The target was a Roadblock/LAMTOR2 domain-containing protein from Nitrososphaerota: MSLRLDHVGLCNSIISINKNIQSIALINRQGRAVEKVSRPGFTNQFPDYMSEMFFMQCVLQVSMGGDFDEHFGPINYYVSKRDSLTMLTFPMDDHIILVTINKNASPISLARKIVNTINDCQKQSHDA

The starting design was a 64-residue minibinder: NKPVAEMTPKERRESYQRRLKKLSAELKRLQNKYIALREAGAPKAEQERASAQAYEAFDRVNNL

Predicted complex (target, then binder):
């Protein structure tokens, strides 16, 4: 029997990893954020309706990327490095985790820690 | 057009690409409509209907 993932606990665990993590969105398969956590003082530069459209794009990216899993295996994460920020995308079975980090942060080191945190939370859900 | 079971692999790819193009264009149109209504401060019920239409179009692309 599989237990539901603790969405709030997961997001709080991720944001606690490092001060360079600015925000987290847990996005469902329908492109809606079902949990969001931001570091105090973080100001989203998008109007909320633009965020909704962006989340749809994230889901479509993950869906298209999954088409090649038979060749390359499942995707662990994407890194989107922009001039003003870096975004990390972590596909899960039922959700996508979108993490925004400072542009100067090391994305590979943080992505590894975030993957470990996700795996730990999934193990706790099964063991509980 | 003929049933999918009678299509060659090439015909199936072309049919998929046509459907993807059509559905993606409709999604973009509905997303832009929703954005325009939000920016204009249209009545909330109108905004909510446009949002629902955009999500329905998204579902069609995502499940193609």
């Amino acid at each position: 029997m599989s237990l539901r993932l603790d969405h709030v606990g997961l997001c709080n665990s991720i944001i606690s990893i490092n001060k360079n993590i600015q925000s987290i969105a847990l996005i469902n398969r329908q492109g809606r954020a079902v949990e969001k956590v931001s570091r105090p003082g973080f100001t989203n530069q998008f109007p909320d309706y633009m965020s909704e459209m962006f989340f749809m794009q994230c889901v479509l990216q993950v869906s298209m990327g999954g088409d090649f899993d038979e060749h390359f295996g499942p995707i662990n994460y994407y890194v989107s490095k922009r001039d003003s920020l870096t975004m990390l995308t972590f596909p899960m079975d039922d959700h996508i985790i979108l993490v925004t980090i400072n542009k100067n942060a090391s994305p590979i080191s943080l992505a590894r820690k975030i993957v470990n945190t996700i795996n730990d939370c999934q193990k706790q859900s099964h063991d509980a | 057009n003929k049933p999918v079971a009678e299509m060659t692999p090439k015909e199936r790819r072309e049919s998929y690409q046509r459907r993807l193009k059509k559905l993606s264009a409709e999604l973009k149109r509905l997303q832009n409509k929703y954005i325009a209504l939000r920016e204009a401060g249209a009545p909330k019920a109108e905004q909510e209907r446009a949002s629902a239409q955009a999500y329905e179009a998204f579902d069609r692309v995502n499940n193609l």

The site was a largely helical surface of the target. Tyr49, Met50, Met53, Met56, Val59 and Leu60 formed a hydrophobic strip, bordered by polar Asp48, Glu52, Gln57 and Ser63 and by a loop running from Arg29 to Arg32.

The binder laid two helices against it. From helix 1, Gln31, Tyr34, Ile35, Arg38 and Glu39 gathered around target Tyr49 and Met53. From helix 2, Tyr55, Phe58, Val61 and Asn62 covered target Met56, Leu60 and the loop.

All structures and effects on binding here were computed, and none was tested by experiment. Each candidate was made from, and compared with, the best design so far, called the reference.

## Candidate 1: Y55R

Under Y55R, the binder's predicted affinity moved downward. Binder Tyr55, on helix 2, had rested against target Arg32 and Met56, and the variant could not be placed reliably on the target. Trading an aromatic ring for a flexible, positive side chain beside another arginine may have been unfavorable in this version of the interface.

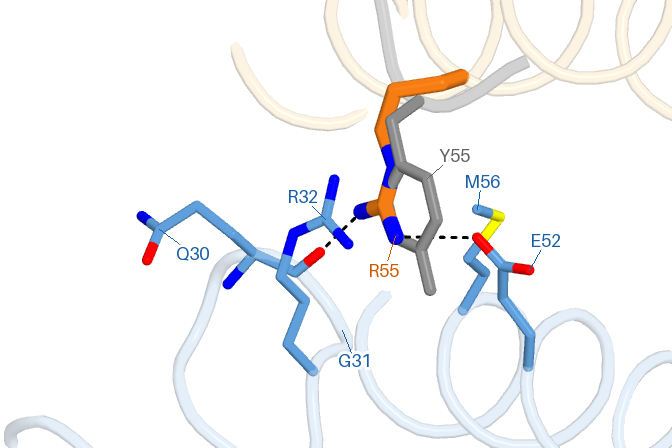
Y55R is shown with the old side chain in gray, the new one in orange, and target Gln30, Gly31, Arg32, Glu52 and Met56 in blue. Dashes in these pictures mark polar contacts in a single prediction; some don't hold up in repeat predictions, and the text doesn't count them.

## Candidate 2: L27E+Y34E+N62T

L27E+Y34E+N62T was expected to weaken binding greatly. Binder Leu27 had grazed target Met56 and Leu60, while binder Tyr34 had covered target Tyr49 and Met53 and hydrogen-bonded to Glu52. Binder Asn62 had bonded to target Ser63 and the Arg29 backbone. No dependable pose emerged. Two new carboxylates facing a hydrophobic strip were a plausible cause, though the swaps were not separated.

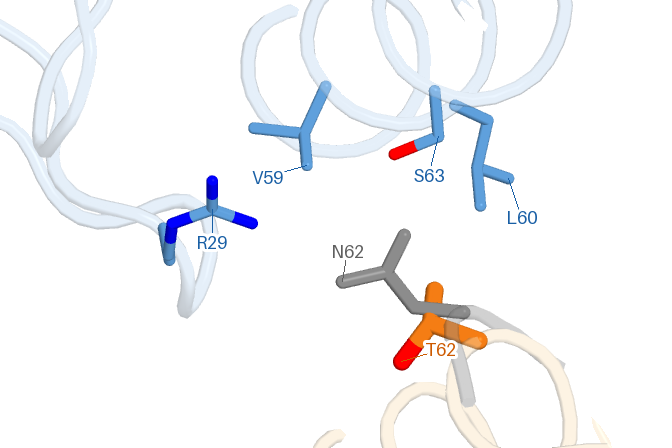
N62T is shown near target Arg29, Val59, Leu60 and Ser63, with the variant laid onto the earlier pose.

## Candidate 3: L23G+R38P

The L23G+R38P change seemed to hurt modeled binding. On helix 1, binder Leu23 had made no steady contact, whereas Arg38 had formed a salt bridge with target Asp48 and leaned on Tyr49. The variant's placement was uncertain. Proline cannot keep that bridge and tends to disrupt a helix, but its effect could not be told apart from the glycine's.

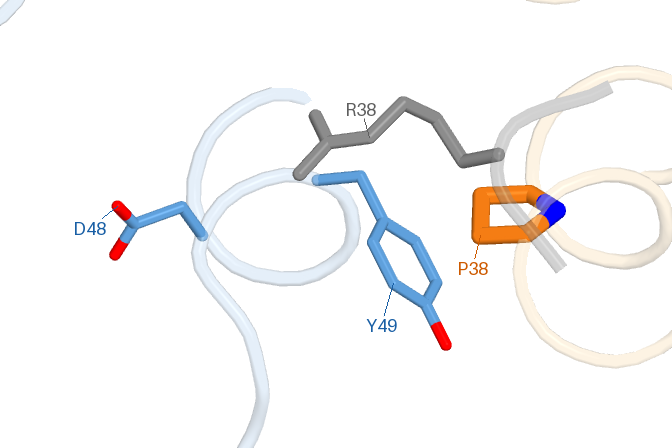
R38P is shown beside target Asp48 and Tyr49.

## Candidate 4: S51K+Y55R

Introduced into the reference, S51K+Y55R produced a predicted loss in binding. Binder Ser51, a turn before Tyr55 on helix 2, had no steady partner, and the tyrosine ring that met target Arg32 and Met56 was again removed. The new contacts were unresolved, but the added lysine evidently did not rescue Y55R in this setting.

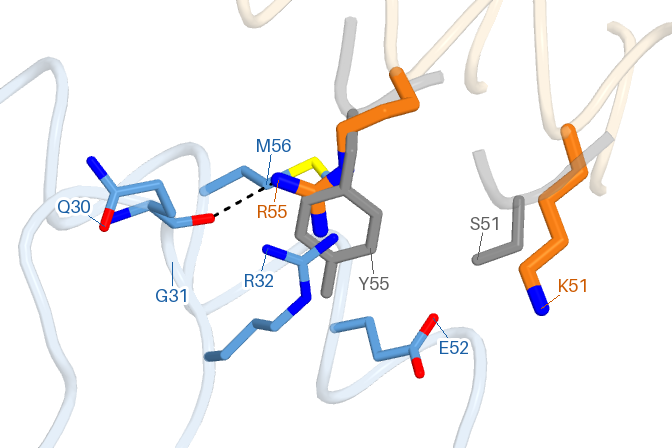
S51K+Y55R is shown with target Gln30, Arg32, Glu52 and Met56.

## Candidate 5: Y34R+F58M

For the Y34R+F58M variant, computed affinity declined. Binder Phe58 had nestled among target Gln30, Gly31, Met56, Val59 and Leu60, and binder Tyr34 had lain over target Tyr49 and Met53. Removing a broad ring from each helix probably cost hydrophobic packing, although there was no trustworthy pose to confirm it.

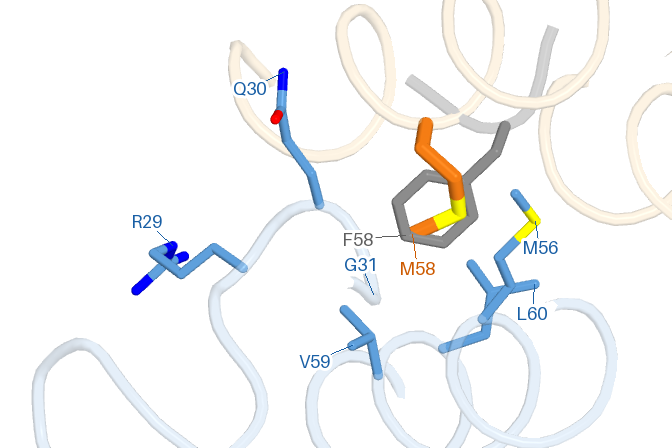
F58M is shown among target Gln30, Gly31, Met56, Val59 and Leu60.

## Candidate 6: Y34H+F58Y+D59S

Under Y34H+F58Y+D59S, predicted affinity fell. Binder Asp59 had only brushed target Gln30, while the other two swaps altered well-packed rings. Histidine offers less hydrophobic surface than tyrosine, and a hydroxyl at binder position 58 may have been awkward to bury. Both explanations stayed tentative because the modeled complex was unreliable.

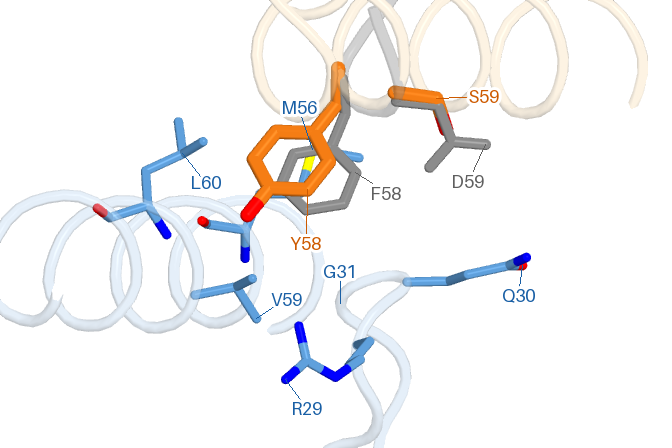
F58Y+D59S is shown near target Gln30, Met56, Val59 and Leu60, with the variant laid onto the earlier pose.

## Candidate 7: E39M

E39M was expected to weaken binding. Binder Glu39, late in helix 1, had both pressed against target Tyr49 and hydrogen-bonded to it. The variant had no well-defined placement. Methionine has similar reach but is a poor partner for a tyrosine hydroxyl, which suggested that the polar tip mattered.

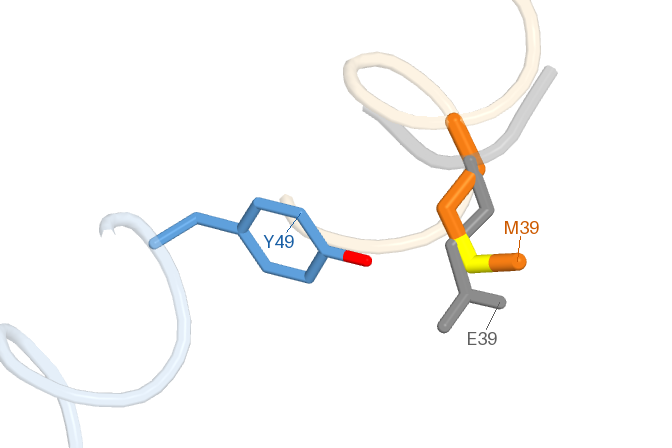
E39M is shown beside target Tyr49.

## Candidate 8: L20I+R38V+Y55R

The L20I+R38V+Y55R change seemed to help modeled binding, and this candidate became the reference. Binder position 20 had no steady contact before or after. Binder Val38 gave up the salt bridge to target Asp48 but stayed against Tyr49. Binder Arg55 kept the packing on target Arg32 and Met56 and added a hydrogen bond to the Gln30 backbone, despite the nearby positive charge of Arg32.

Elsewhere, binder Gln31 gained hydrogen bonds to target Gln57 and the Met53 backbone, and binder Ala54 met target Met53. The binder lost its Tyr34 bond to target Glu52, along with packing on target Met50 and Gly31. Since Y55R alone had been unfavorable, its companions may have let the interface settle in a way that accommodated arginine. No single swap could take the credit.

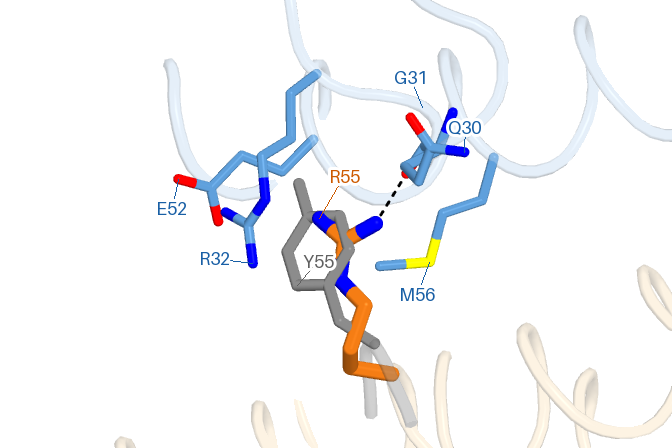
Y55R is shown with target Gln30, Gly31, Arg32, Glu52 and Met56.

## Candidate 9: N32K

Introduced into the reference, N32K produced a predicted gain in binding and was carried forward. Neither asparagine nor lysine at this position on binder helix 1 touched the target steadily, so the contacts did not explain the gain. Lysine's greater preference for helices was one possible reason.

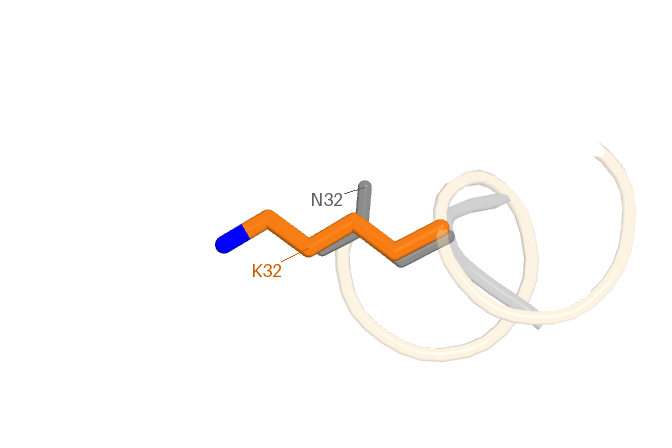
N32K is shown with no target residue close enough to be drawn.

## Candidate 10: E39N

For the E39N variant, computed affinity declined sharply. Binder Asn39 still hydrogen-bonded to target Tyr49 but no longer packed against it, and binder Ile35 lost contact with target Met53. Taken with E39M, this suggested that the position needed both glutamate's length and its polar end.

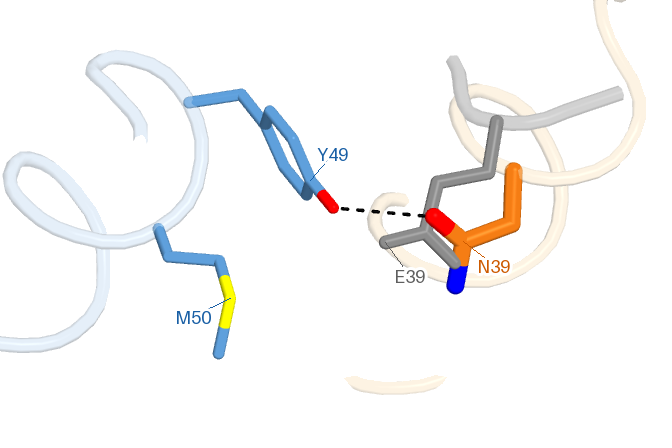
E39N is shown beside target Tyr49 and Met50.

## Candidate 11: I35F+R55Y

Under I35F+R55Y, predicted affinity moved far downward. Binder Ile35 had fitted against target Tyr49 and Met53. In the current reference, binder Arg55 had a salt bridge to target Glu52 as well as its bond to the Gln30 backbone. No credible pose was found. Phenylalanine may have crowded its site, and the restored tyrosine could not supply the salt bridge.

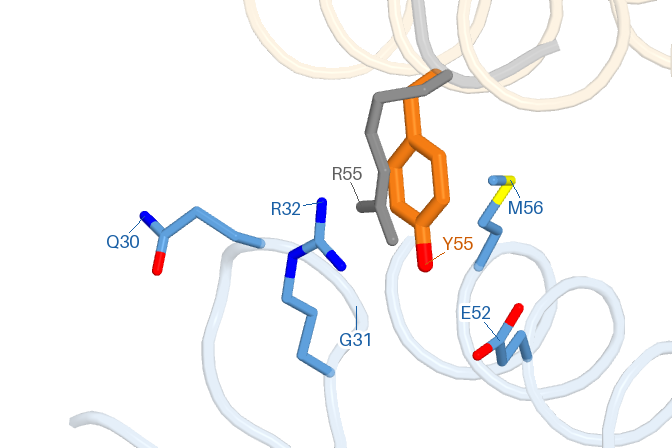
R55Y is shown with target Gln30, Arg32, Glu52 and Met56.

## Candidate 12: Q31V+V38L+R55M

Q31V+V38L+R55M was expected to weaken binding severely. The hydrophobic replacements for binder Gln31 and Arg55 could not reproduce their hydrogen bonds to target Gln57 and the backbones of Met53 and Gln30. Leucine also added bulk beside target Tyr49. The loss of polar anchors was a reasonable explanation, though the new arrangement remained unclear.

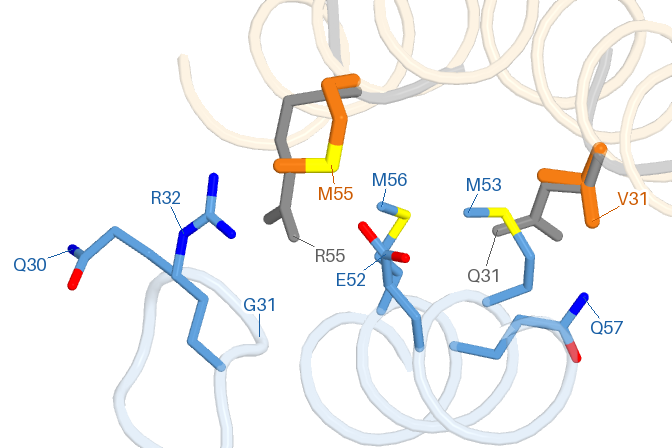
Q31V+R55M is shown near target Gln30, Arg32, Met53 and Gln57, with the variant laid onto the earlier pose.

## Candidate 13: Q31L+Y34L+V38G

The Q31L+Y34L+V38G change seemed to hurt modeled binding badly. These binder residues had lined successive turns of helix 1, facing target Tyr49, Met53 and Gln57. Removing an amide, a ring and a branched side chain together probably dismantled much of that patch, and the variant could not be positioned with confidence.

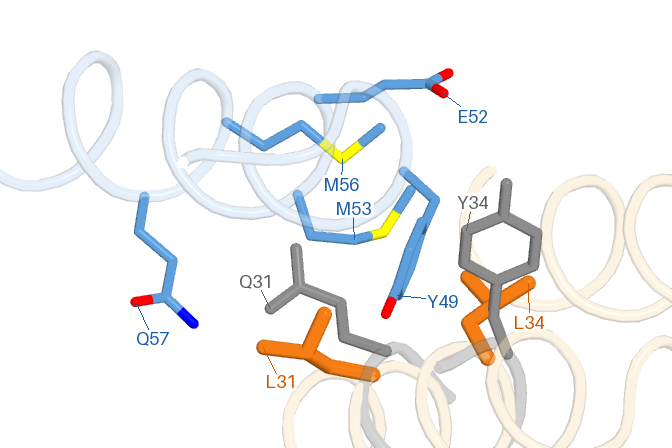
Q31L+Y34L is shown near target Tyr49, Met53 and Gln57, with the variant laid onto the earlier pose.

## Candidate 14: Q31S+A54W

Introduced into the reference, Q31S+A54W produced a large predicted loss in binding. Binder Gln31 and Ala54 had both touched target Met53, one from each helix. Serine was probably too short for glutamine's hydrogen bonds, and tryptophan may have been too large for alanine's space. With no reliable pose, either or both could have been responsible.

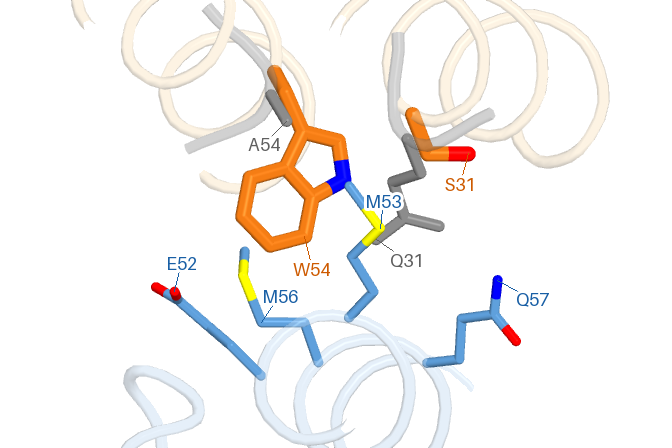
Q31S+A54W is shown with target Glu52, Met53, Met56 and Gln57.

## Candidate 15: S51K

For the S51K variant, computed affinity improved, and the swap joined the reference. Binder Ser51 had scarcely reached target Glu52, whereas the longer, positive lysine formed a salt bridge with it, the likely source of the gain. The same swap had belonged to an unfavorable pair in candidate 4, so that loss had been a poor guide to its value alone in a different background.

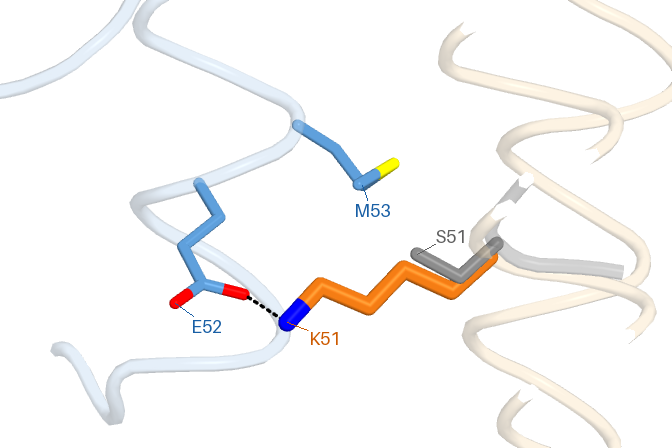
S51K is shown beside target Glu52 and Met53.

## Candidate 16: I20M

Under I20M, predicted affinity hardly moved, and the reference kept Ile20. Neither side chain at this position on binder helix 1 made steady contact with the target, consistent with a neutral exchange of one hydrophobic residue for another.

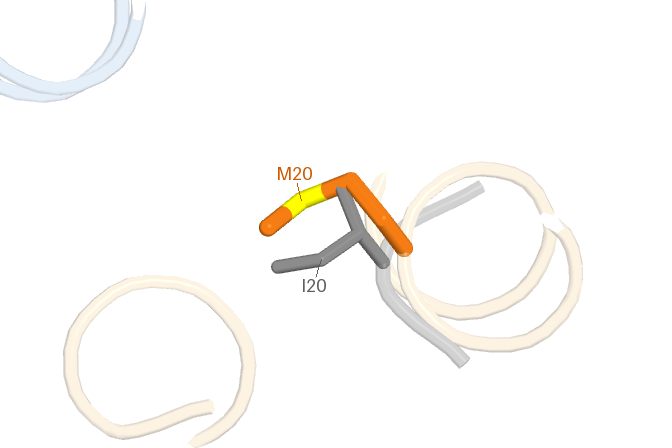
I20M is shown with no target residue near enough to be drawn.

## Candidate 17: Y16H+L23G

Y16H+L23G was expected to improve binding, and both swaps were carried forward. Binder Tyr16 had lacked a steady partner, but His16 lay against target Ser63 and Asp67 and hydrogen-bonded to both. Binder Arg13 now reached target Asp67 and Phe68, and binder Gln17 bonded to the backbone of target Met64. The interface had thus spread to the early turns of helix 1.

Histidine's compact ring, able to donate and accept hydrogen bonds, plausibly suited this polar patch. Binder Gly23, like the leucine before it, made no steady contact, but it may have let the helix adjust. Neither swap was tried alone.

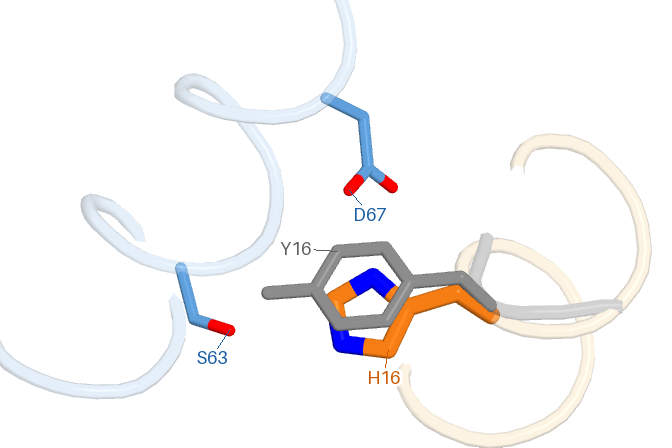
Y16H is shown beside target Ser63 and Asp67, with the old binder laid onto the new pose.

## Candidate 18: I20V+K28R+V61R

The I20V+K28R+V61R change seemed to hurt modeled binding. Binder Ile20 had by now come to rest on target Ser63 and Met64, and the shorter valine lost those contacts. Binder Arg28 only skimmed target Gln57, where lysine had packed, while binder Arg61 stayed on target Leu60.

Binder Asn62 gained packing on target Leu60, but binder Arg13 left target Asp67 and Phe68, and binder His16 lost its bond to target Ser63. This pointed to a loosening of early helix 1 without singling out one swap.

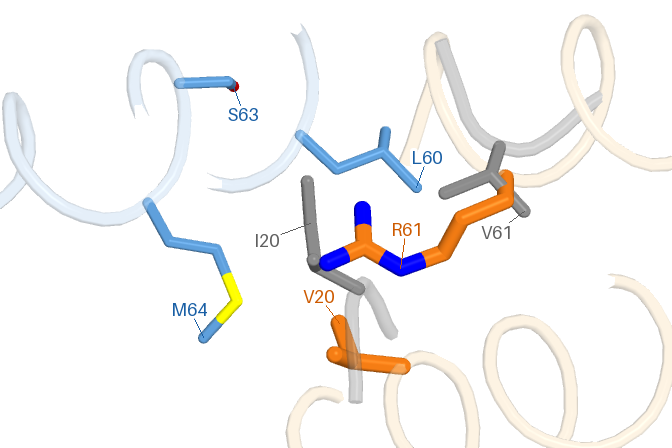
I20V+V61R is shown with target Leu60, Ser63 and Met64.

## Candidate 19: L27K

Introduced into the reference, L27K produced a large predicted loss in binding. Binder Lys27 kept leucine's contact with target Met56 and added a hydrogen bond to the Met53 backbone. Binder Ile35 and Ala54 also gained packing on target Met50 and Met53, respectively. However, binder Arg13 lost target Phe68, and binder His16 parted from target Ser63. The cost of burying a charge against the hydrophobic strip, together with these losses, probably outweighed the new contacts.

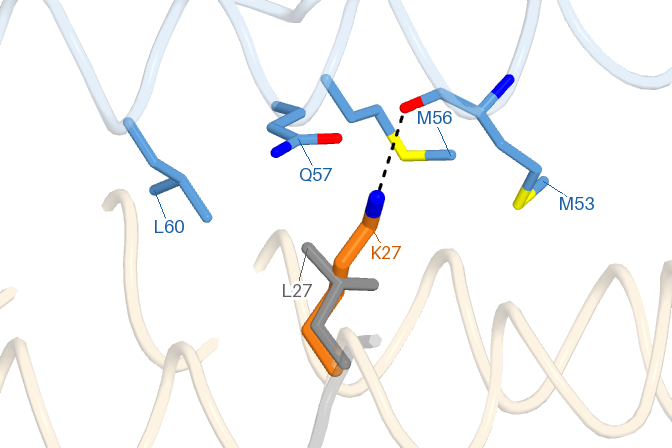
L27K is shown among target Met53, Met56, Gln57 and Leu60.

## The final design and the target's preferences

The best design overall was candidate 17: NKPVAEMTPKERRESHQRRIKKGSAELKRLQKKYIALVEAGAPKAEQERAKAQAREAFDRVNNL

It carried Y16H+L20I+L23G+N32K+R38V+S51K+Y55R. It was predicted to bind far better than the starting design, and its interface was modeled with confidence.

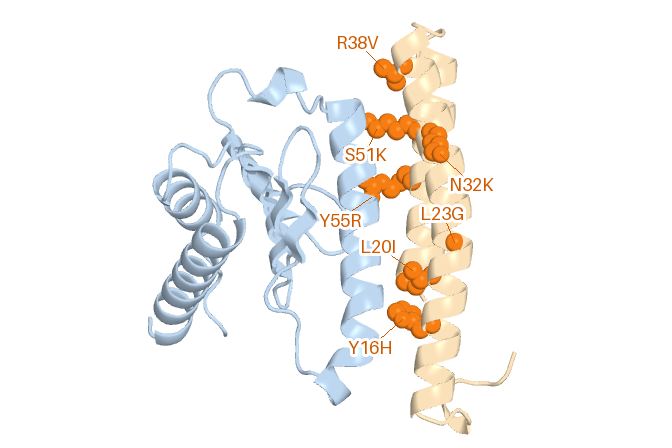
The whole final complex is shown with the target in pale blue, the binder in pale orange, and the side chains that differ from the start as orange spheres.

The predictions favored hydrophobic cover for the target's central strip. Binder Tyr34, Ile35 and Val38 supplied a ring and compact branched side chains around target Tyr49 and Met53. Binder Leu27, Phe58 and Val61 covered the stretch from target Met56 to Leu60. Most of these positions were changed only in combinations, so their individual preferences remained inferences.

Around that strip, the predictions favored polar side chains with the reach to meet specific partners. Single swaps gave the clearest support to binder Glu39 against target Tyr49 and binder Lys51 against target Glu52. The models also favored designs with binder Gln31 bonded to target Gln57 and the Met53 backbone, and binder Arg55 bonded to the target loop, though that arginine's value depended on its background. Binder Arg13, His16, Gln17 and Ile20 extended the interface over target Ser63, Met64, Asp67 and Phe68, while binder Lys32 helped without steady contact.

The predictions argued against a charge at binder position 27 and against a shorter or nonpolar residue at 39. Less directly, they disfavored losing the amide at 31, replacing the rings at 34 and 58, shortening 20, adding bulk at 35 or 54, and placing proline or glycine at 38.